# Shaping a nanobody against a DUF4160 protein

Our target is a bacterial DUF4160 domain-containing protein. Its site pairs a helical surface with a neighboring acidic loop.

Target sequence: MPTIMRFSTSRLTIYPNEHGLPHFHLEFIDGDRCSVAIETLEILVGEVNPPKKMAEAIKWAVENQALLFAKWEEITR

Starting nanobody: QVQLQESGGGLVQAGGSLRLSCAASGFIDELLGMGWYRQAPGKEREFVAAIFSTGTTRYADSVKGRFTISRDNAKNTVYLQMNSLKPEDTAVYYCAALIIPGDAYERYWGQGTQVTVSS

Folding the sequences together gives this model.
């Protein structure tokens, strides 16, 4: 399973066979989901409402950007 | 609610240098990062550089080794030192801030400052 981290209401996942900018997915228990660029932490695709649900995951991602880049390289080779 | 003030743009000859500044003010609860994007005429806005609250810096491949992002002690002002400028660096440069004001995840943009590099 490609889940990198679980949060209180979401999970952060990097999938194999992905292309383009290094990114992760956030999947929320209420069904919302988006993809997020690792380098800039911009939402690339998807919509999350309310946006504040993202705060826990994005704070973690800022603190773990090096890990996320390393996981991207490992998983998408 | 948050304001970003860019400065330092201008006209410079190829090979020259410029230093951009961006100050964030207003309600800043938690500032996760600040950075620079640029947009040349007819192109999409592209990432240039970022500095995050952890001190981590990121750079677009096209500017690595030539541009340096830094932050002052106030933590709400960032600088972009641009050396060895090329005509292809010509663009409007936008400051961006990633902020969590009261648990909301928000990204804020400045008005932009023009950088023109003549050959």
């Amino acid at each position: 399973m490609p889940t990198i981290m679980r949060f209180s209401t979401s999970r952060l996942t990097i999938y194999p066979n992905e292309h383009g900018l290094p990114h992760f997915h956030l999947e929320f228990i209420d069904g919302d989901r988006c993809s997020v660029a690792i380098e800039t932490l911009e939402i690339l695709v998807g919509e999350v409402n309310p946006p504040k649900k993202m705060a826990e995951a994005i704070k973690w991602a800022v603190e773990n950007q090096a890990l996320l880049f390393a996981k991207w390289e490992e998983i998408t080779r | 609610q948050v304001q970003l003030q860019e400065s330092g743009g201008g006209l410079v000859q190829a090979g020259g240098s410029l230093r951009l500044s961006c100050a964030a003010s207003g309600f800043i609860d938690e500032l996760l990062g600040m950075g620079w994007y640029r947009q040349a005429p007819g192109k999409e806005r592209e990432f240039v550089a970022a500095i995050f609250s952890t001190g981590t810096t990121r750079y677009a491949d096209s500017v690595k080794g030539r541009f340096t992002i830094s932050r002052d002690n106030a933590k709400n002002t960032v600088y972009l030192q641009m050396n060895s400028l090329k005509p292809e660096d010509t663009a409007v440069y936008y400051c961006a801030a990633l902020i969590i004001p009261g648990d909301a995840y928000e990204r804020y943009w400045g008005q932009g400052t023009q950088v023109t590099v003549s050959s």

All structures and binding effects here are computed, not measured. Residues are numbered sequentially along each chain, rather than by an antibody scheme.

At the start, the binder's CDR1 lies against target Lys59 and Val62, while CDR2 and CDR3 each span helix and loop. Framework residues Tyr37 and Phe47 also meet the target's loop. We compare each candidate with the parent, the best design so far.

## R58G/L98R

R58G/L98R is predicted to leave binding about the same, so the parent stays. Binder position 58 gives up a salt bridge with target Glu39 and packing against Phe69. Meanwhile, the new Arg98 pairs with target Glu42 and hydrogen-bonds to the backbone of Thr40 and Leu41. These changes may offset each other.

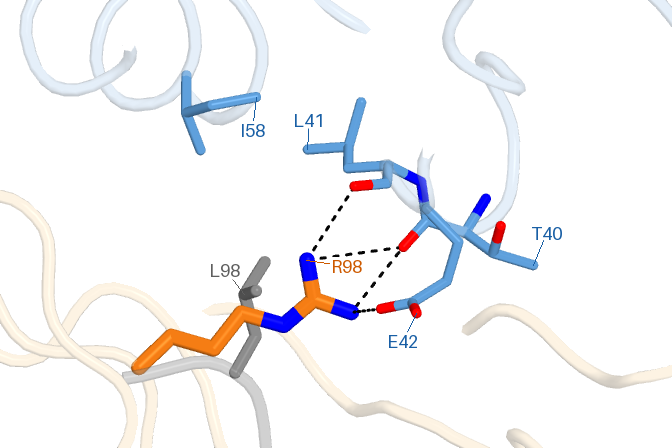
L98R beside target Thr40, Leu41 and Glu42, with the old side chain gray, the new one orange and target residues blue. In every panel, a dashed line is a polar contact in that particular model; only those that persist from model to model count as bonds in the text.

## E30Y/R58E

E30Y/R58E is predicted to diminish binding. Binder position 30 loses its salt bridge to target Lys59, and position 58 now puts a negative charge beside target Glu39. Lost attraction and added repulsion could both contribute.

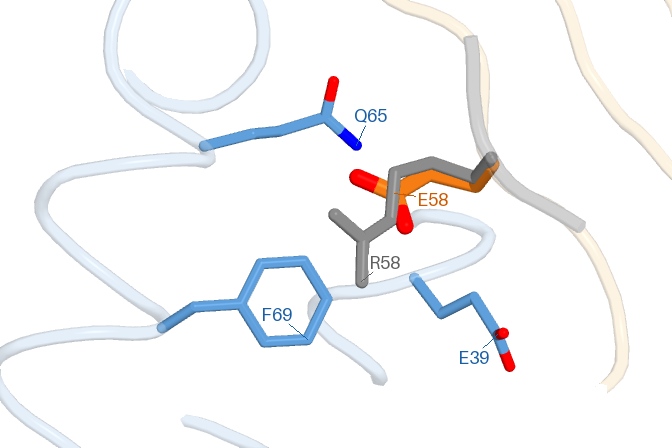
R58E with target Glu39, Gln65 and Phe69.

## R58A/D103T

With R58A/D103T, we get a predicted loss. The alanine still touches target Glu39 but cannot pair with its charge or reach Phe69. Binder position 103 only grazes the target either way, making the shortened arginine the likelier cause.

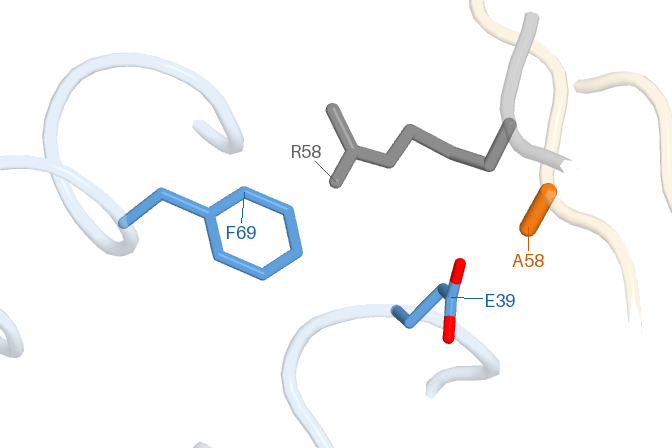
R58A near target Glu39 and Phe69.

## T54N/I100L

T54N/I100L is predicted to destabilize the complex greatly. Binder position 54 trades packing on target Val62 and Glu63 for a hydrogen bond to the Val62 backbone. The leucine keeps isoleucine's partners, target Ala55 and Lys59, but binder Glu30 loses its salt bridge. We cannot separate the two mutations' effects.

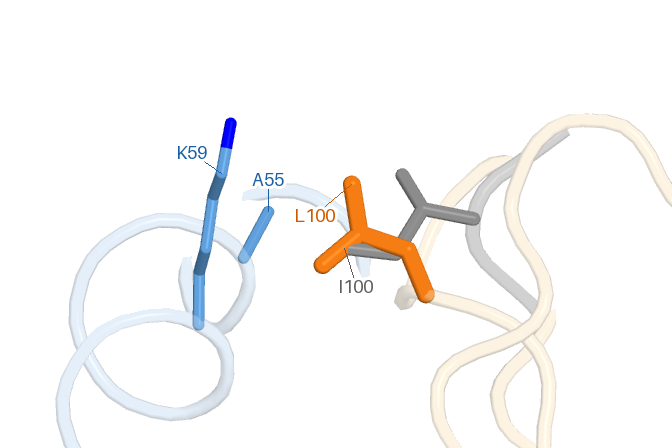
I100L beside target Ala55 and Lys59.

## T57A/P101T

The candidate T57A/P101T is predicted to impair binding. Neither position holds a steady target contact before or after, although binder Thr54 slips away from target Glu63. The contacts explain little here; replacing proline might loosen CDR3.

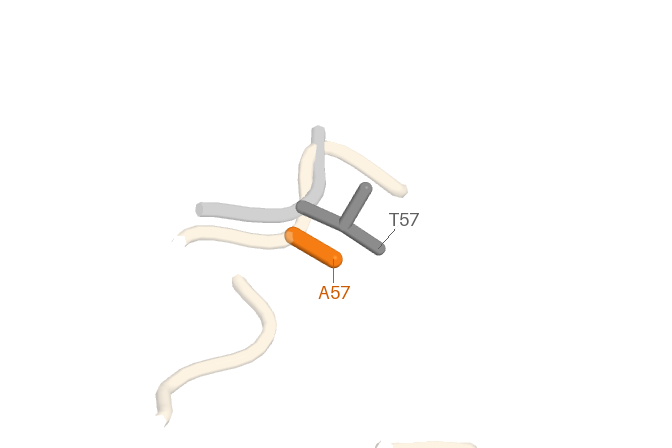
T57A, with no target residue near enough to draw.

## F52T/R107H

For F52T/R107H, the predicted loss is large, and the nanobody cannot be placed reliably. The parent's Phe52 spans target Thr40, Leu41, Val62 and Gln65, while its Arg107 hydrogen-bonds to the backbone of target Thr40. Threonine is probably too small to fill the ring's place.

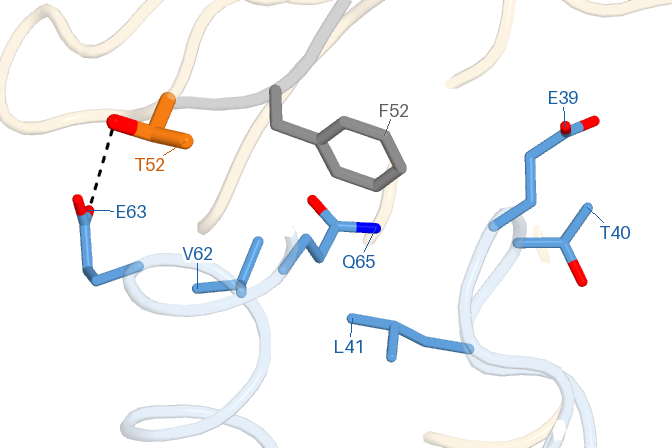
F52T amid target Thr40, Leu41, Val62 and Gln65.

## I100L/Y105L

I100L/Y105L is predicted to diminish binding. Binder position 100 keeps its partners, so look at 105. There, tyrosine hydrogen-bonds to the backbone of target Leu41 and rests against Met54 and Ile58. Leucine retains only the Ile58 contact, suggesting that hydrophobicity alone cannot replace tyrosine's reach and hydroxyl.

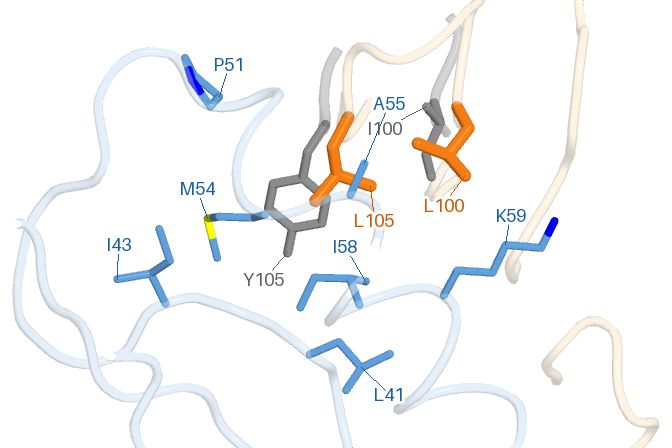
Y105L and I100L with target Leu41, Met54, Ala55, Ile58 and Lys59.

## I100W/D103E

I100W/D103E is predicted to impair binding severely. No dependable arrangement emerges, so we have no new contacts to read. Tryptophan may fit poorly where isoleucine meets target Ala55 and Lys59, but the longer acid at binder position 103 could also matter.

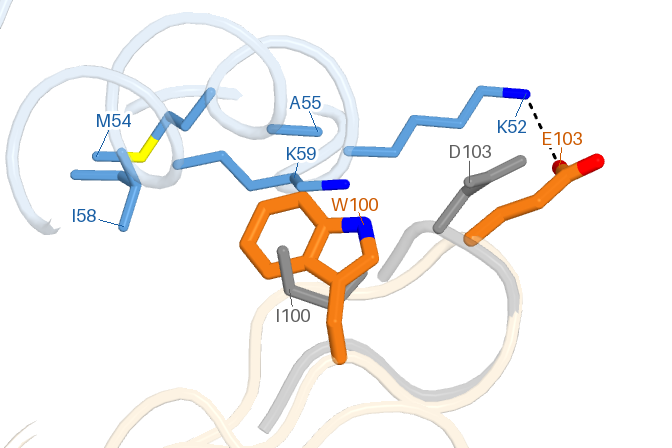
I100W and D103E near target Lys52, Ala55 and Lys59.

## F52L/Y105M

F52L/Y105M brings a large predicted loss, leaving the binding geometry uncertain. Both mutations remove aromatic rings that connect the target's loop and helical surface. The replacements are hydrophobic, but presumably lack the necessary shape, and methionine has no hydroxyl to offer target Leu41.

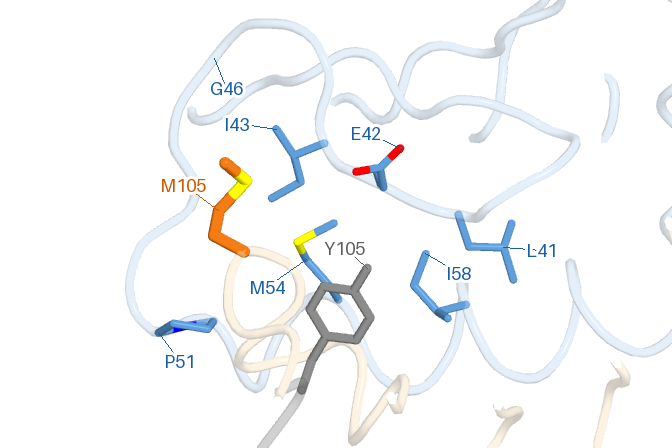
Y105M, laid onto the parent's pose, with target Leu41, Ile43, Met54 and Ile58.

## R58Y/I100V

R58Y/I100V is predicted to destabilize the complex. The tyrosine lies against target Glu39, Gln65 and Phe69 but forfeits the salt bridge. The smaller valine keeps target Lys59 and loses Ala55. Broader packing at one position apparently fails to cover these costs.

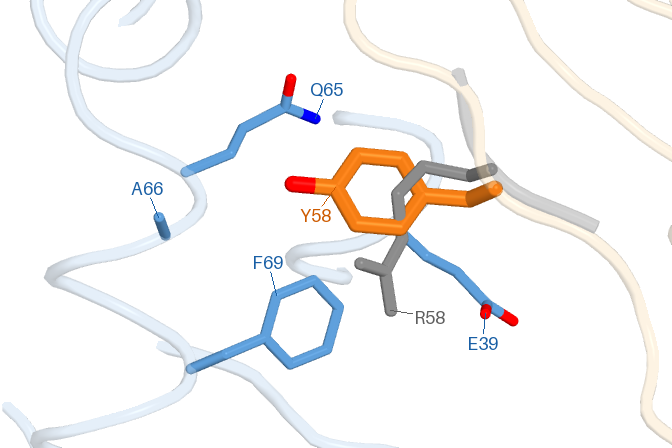
R58Y beside target Glu39, Gln65 and Phe69.

## T56H/R58K

With T56H/R58K, binding is predicted to diminish sharply, and the model settles on no trustworthy placement. Lysine keeps arginine's charge but lacks its flat, hydrogen-bonding head. Histidine adds bulk where binder Thr56 only brushes target Gln65. Either could be responsible.

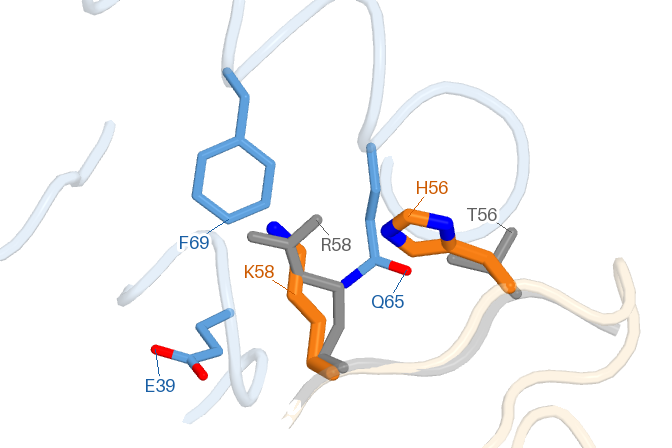
R58K and T56H with target Glu39, Gln65 and Phe69.

## T54V/I100D

T54V/I100D is predicted to impair binding greatly, again without a reliable structure. Valine removes a hydroxyl beside target Val62 and Glu63. Aspartate puts a charge where isoleucine provides nonpolar packing, which is plausibly costly even with target Lys59 nearby.

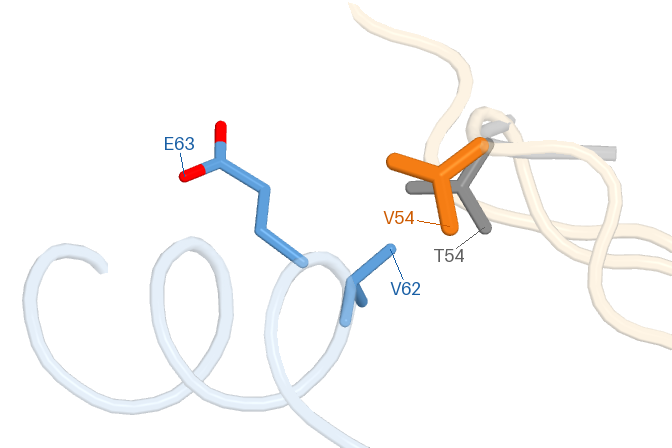
T54V next to target Val62 and Glu63.

## T54S/R58N

T54S/R58N is predicted to boost binding. The serine keeps threonine's packing on target Val62 and Glu63 and adds a hydrogen bond to the Val62 backbone. The asparagine stays against target Glu39 and Phe69, exchanging the salt bridge for a hydrogen bond to the Glu39 backbone.

Compact polar groups seem to suit these spots when they bond and pack together. Recall that binder Asn54 also bonds to the backbone, but loses the packing. Both mutations carry forward into the new parent.

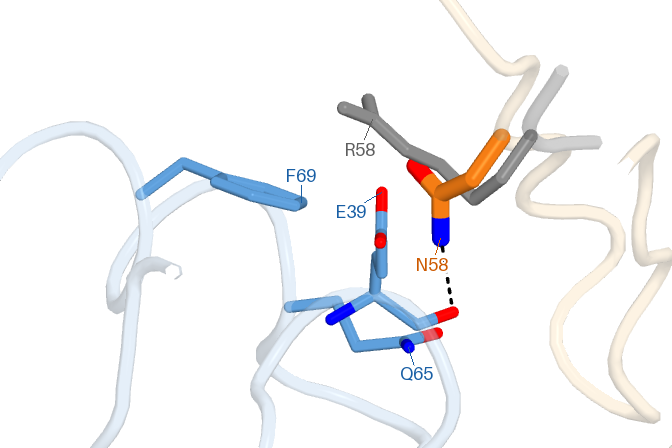
R58N with target Glu39, Gln65 and Phe69.

## G33S/I100Y

Adding G33S/I100Y gives a predicted gain. In the current parent, Ile100 touches target Ala55 and Ile58; tyrosine instead lies against target Lys59, whose long side chain can suit an aromatic ring. Binder Ser33 makes no lasting target contact.

Nearby, binder Leu32 picks up target Leu41 and Ile58, and binder Pro101 reaches target Met54, although the binder's Glu30 salt bridge goes. The benefit may come from this wider repacking. We keep both mutations.

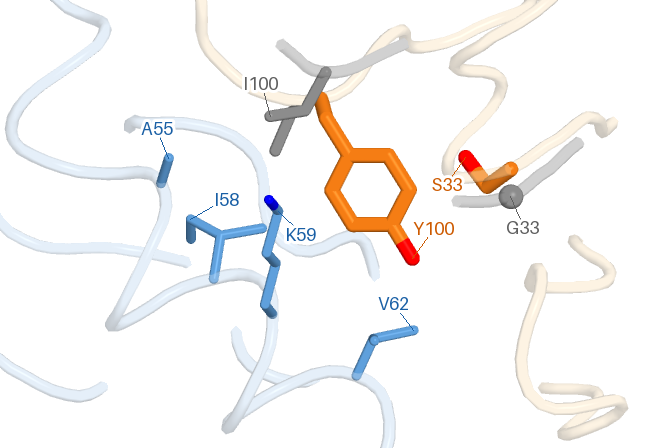
I100Y and G33S with target Ala55, Ile58, Lys59 and Val62.

## N58T/R107Y

N58T/R107Y is predicted to stabilize the complex. Threonine preserves the hydrogen bond to the target's Glu39 backbone and restores a Phe69 contact missing from this parent. At binder position 107, a salt bridge with target Glu42 gives way to packing against the same residue. Binder Thr56 also regains target Gln65. A closer fit may outweigh the lost charge pair, and this candidate becomes the parent.

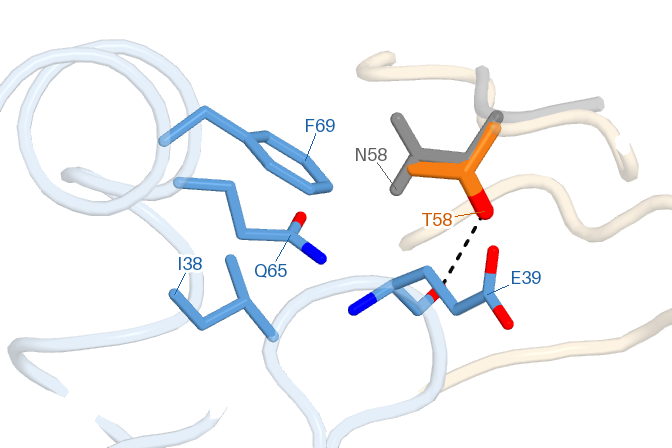
N58T beside target Glu39, Gln65 and Phe69.

## T58W/Y100L

T58W/Y100L produces a large predicted loss. Tryptophan still touches target Glu39 and Phe69, but its hydrogen bond to Glu39 no longer goes to the backbone, and binder Thr56 leaves target Gln65. Leucine maintains contact with target Lys59. These modest changes do not fully explain so steep a drop.

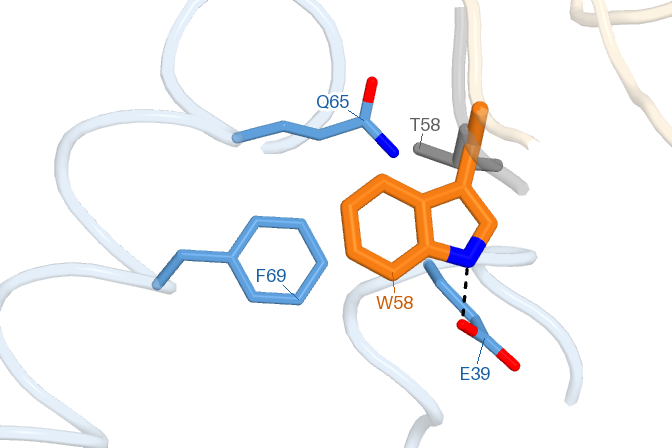
T58W near target Glu39, Gln65 and Phe69.

## S53Q/Y105I

S53Q/Y105I is predicted to destabilize the complex severely. Binder position 53 remains peripheral. The isoleucine keeps target Ile58 but loses Leu41, Ile43 and Met54, along with the backbone hydrogen bond. Binder Leu32 also loses its packing, so the tyrosine may support the surrounding interface.

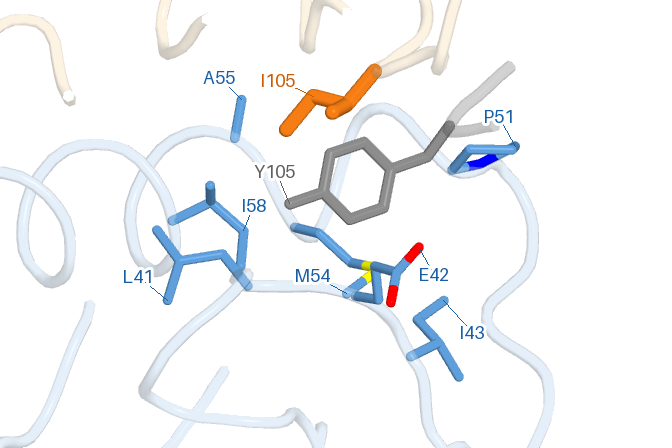
Y105I among target Leu41, Ile43, Met54 and Ile58.

## Y100I/P101T

For Y100I/P101T, binding is predicted to diminish greatly. The parent's Pro101 sits against target Met54, Ala55 and Ile58, and threonine holds none of them. The backbone hydrogen bond between binder Gly102 and target Lys52 also disappears. Isoleucine adds target Ala55, and the binder's Glu30 salt bridge returns, but these apparently cannot compensate for a poorly seated CDR3.

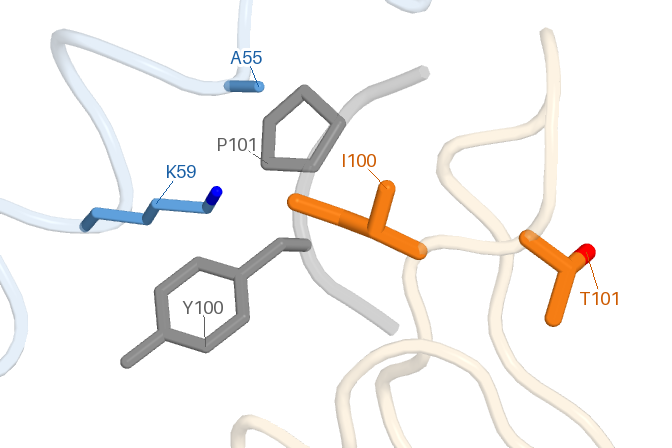
P101T and Y100I with target Ala55 and Lys59, the parent laid onto the candidate's pose.

## What this target wants

The best design overall carries G33S/T54S/R58T/I100Y/R107Y and is predicted to improve binding greatly over the start, with a confidently modelled interface.

Final sequence: QVQLQESGGGLVQAGGSLRLSCAASGFIDELLSMGWYRQAPGKEREFVAAIFSSGTTTYADSVKGRFTISRDNAKNTVYLQMNSLKPEDTAVYYCAALIYPGDAYEYYWGQGTQVTVSS

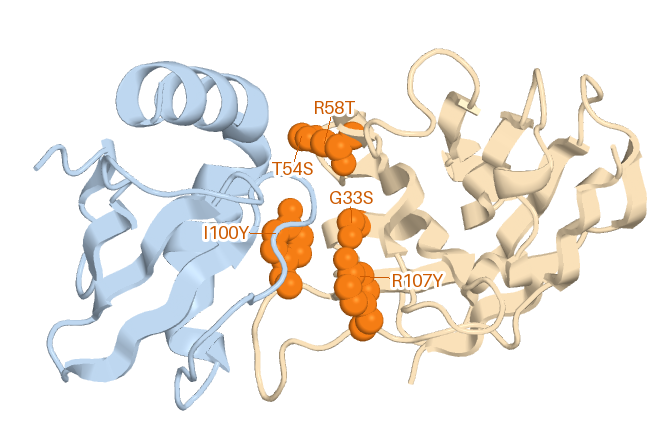
The final complex, with the target pale blue, the binder pale orange and side chains that differ from the start as orange spheres.

The predictions favor an aromatic core, with binder Phe52 and Tyr105 linking target Leu41 to the helical surface. Binder Leu32 and Pro101 extend that packing, while Tyr37 and Phe47 hold the target's loop. Tyrosines at binder positions 100 and 107 suit target Lys59 and Glu42, respectively. At binder positions 54 and 58, the favored side chains are small and polar, able to pack while hydrogen-bonding to the backbone of target Val62 and Glu39.

Because the mutations come in pairs, each preference is an inference. Still, the predictions argue against removing the binder's rings at 52 and 105, replacing Pro101, or placing an acid or tryptophan at 58 or 100. Despite the charges around this site, they favor close packing and backbone hydrogen bonds over preserving every salt bridge.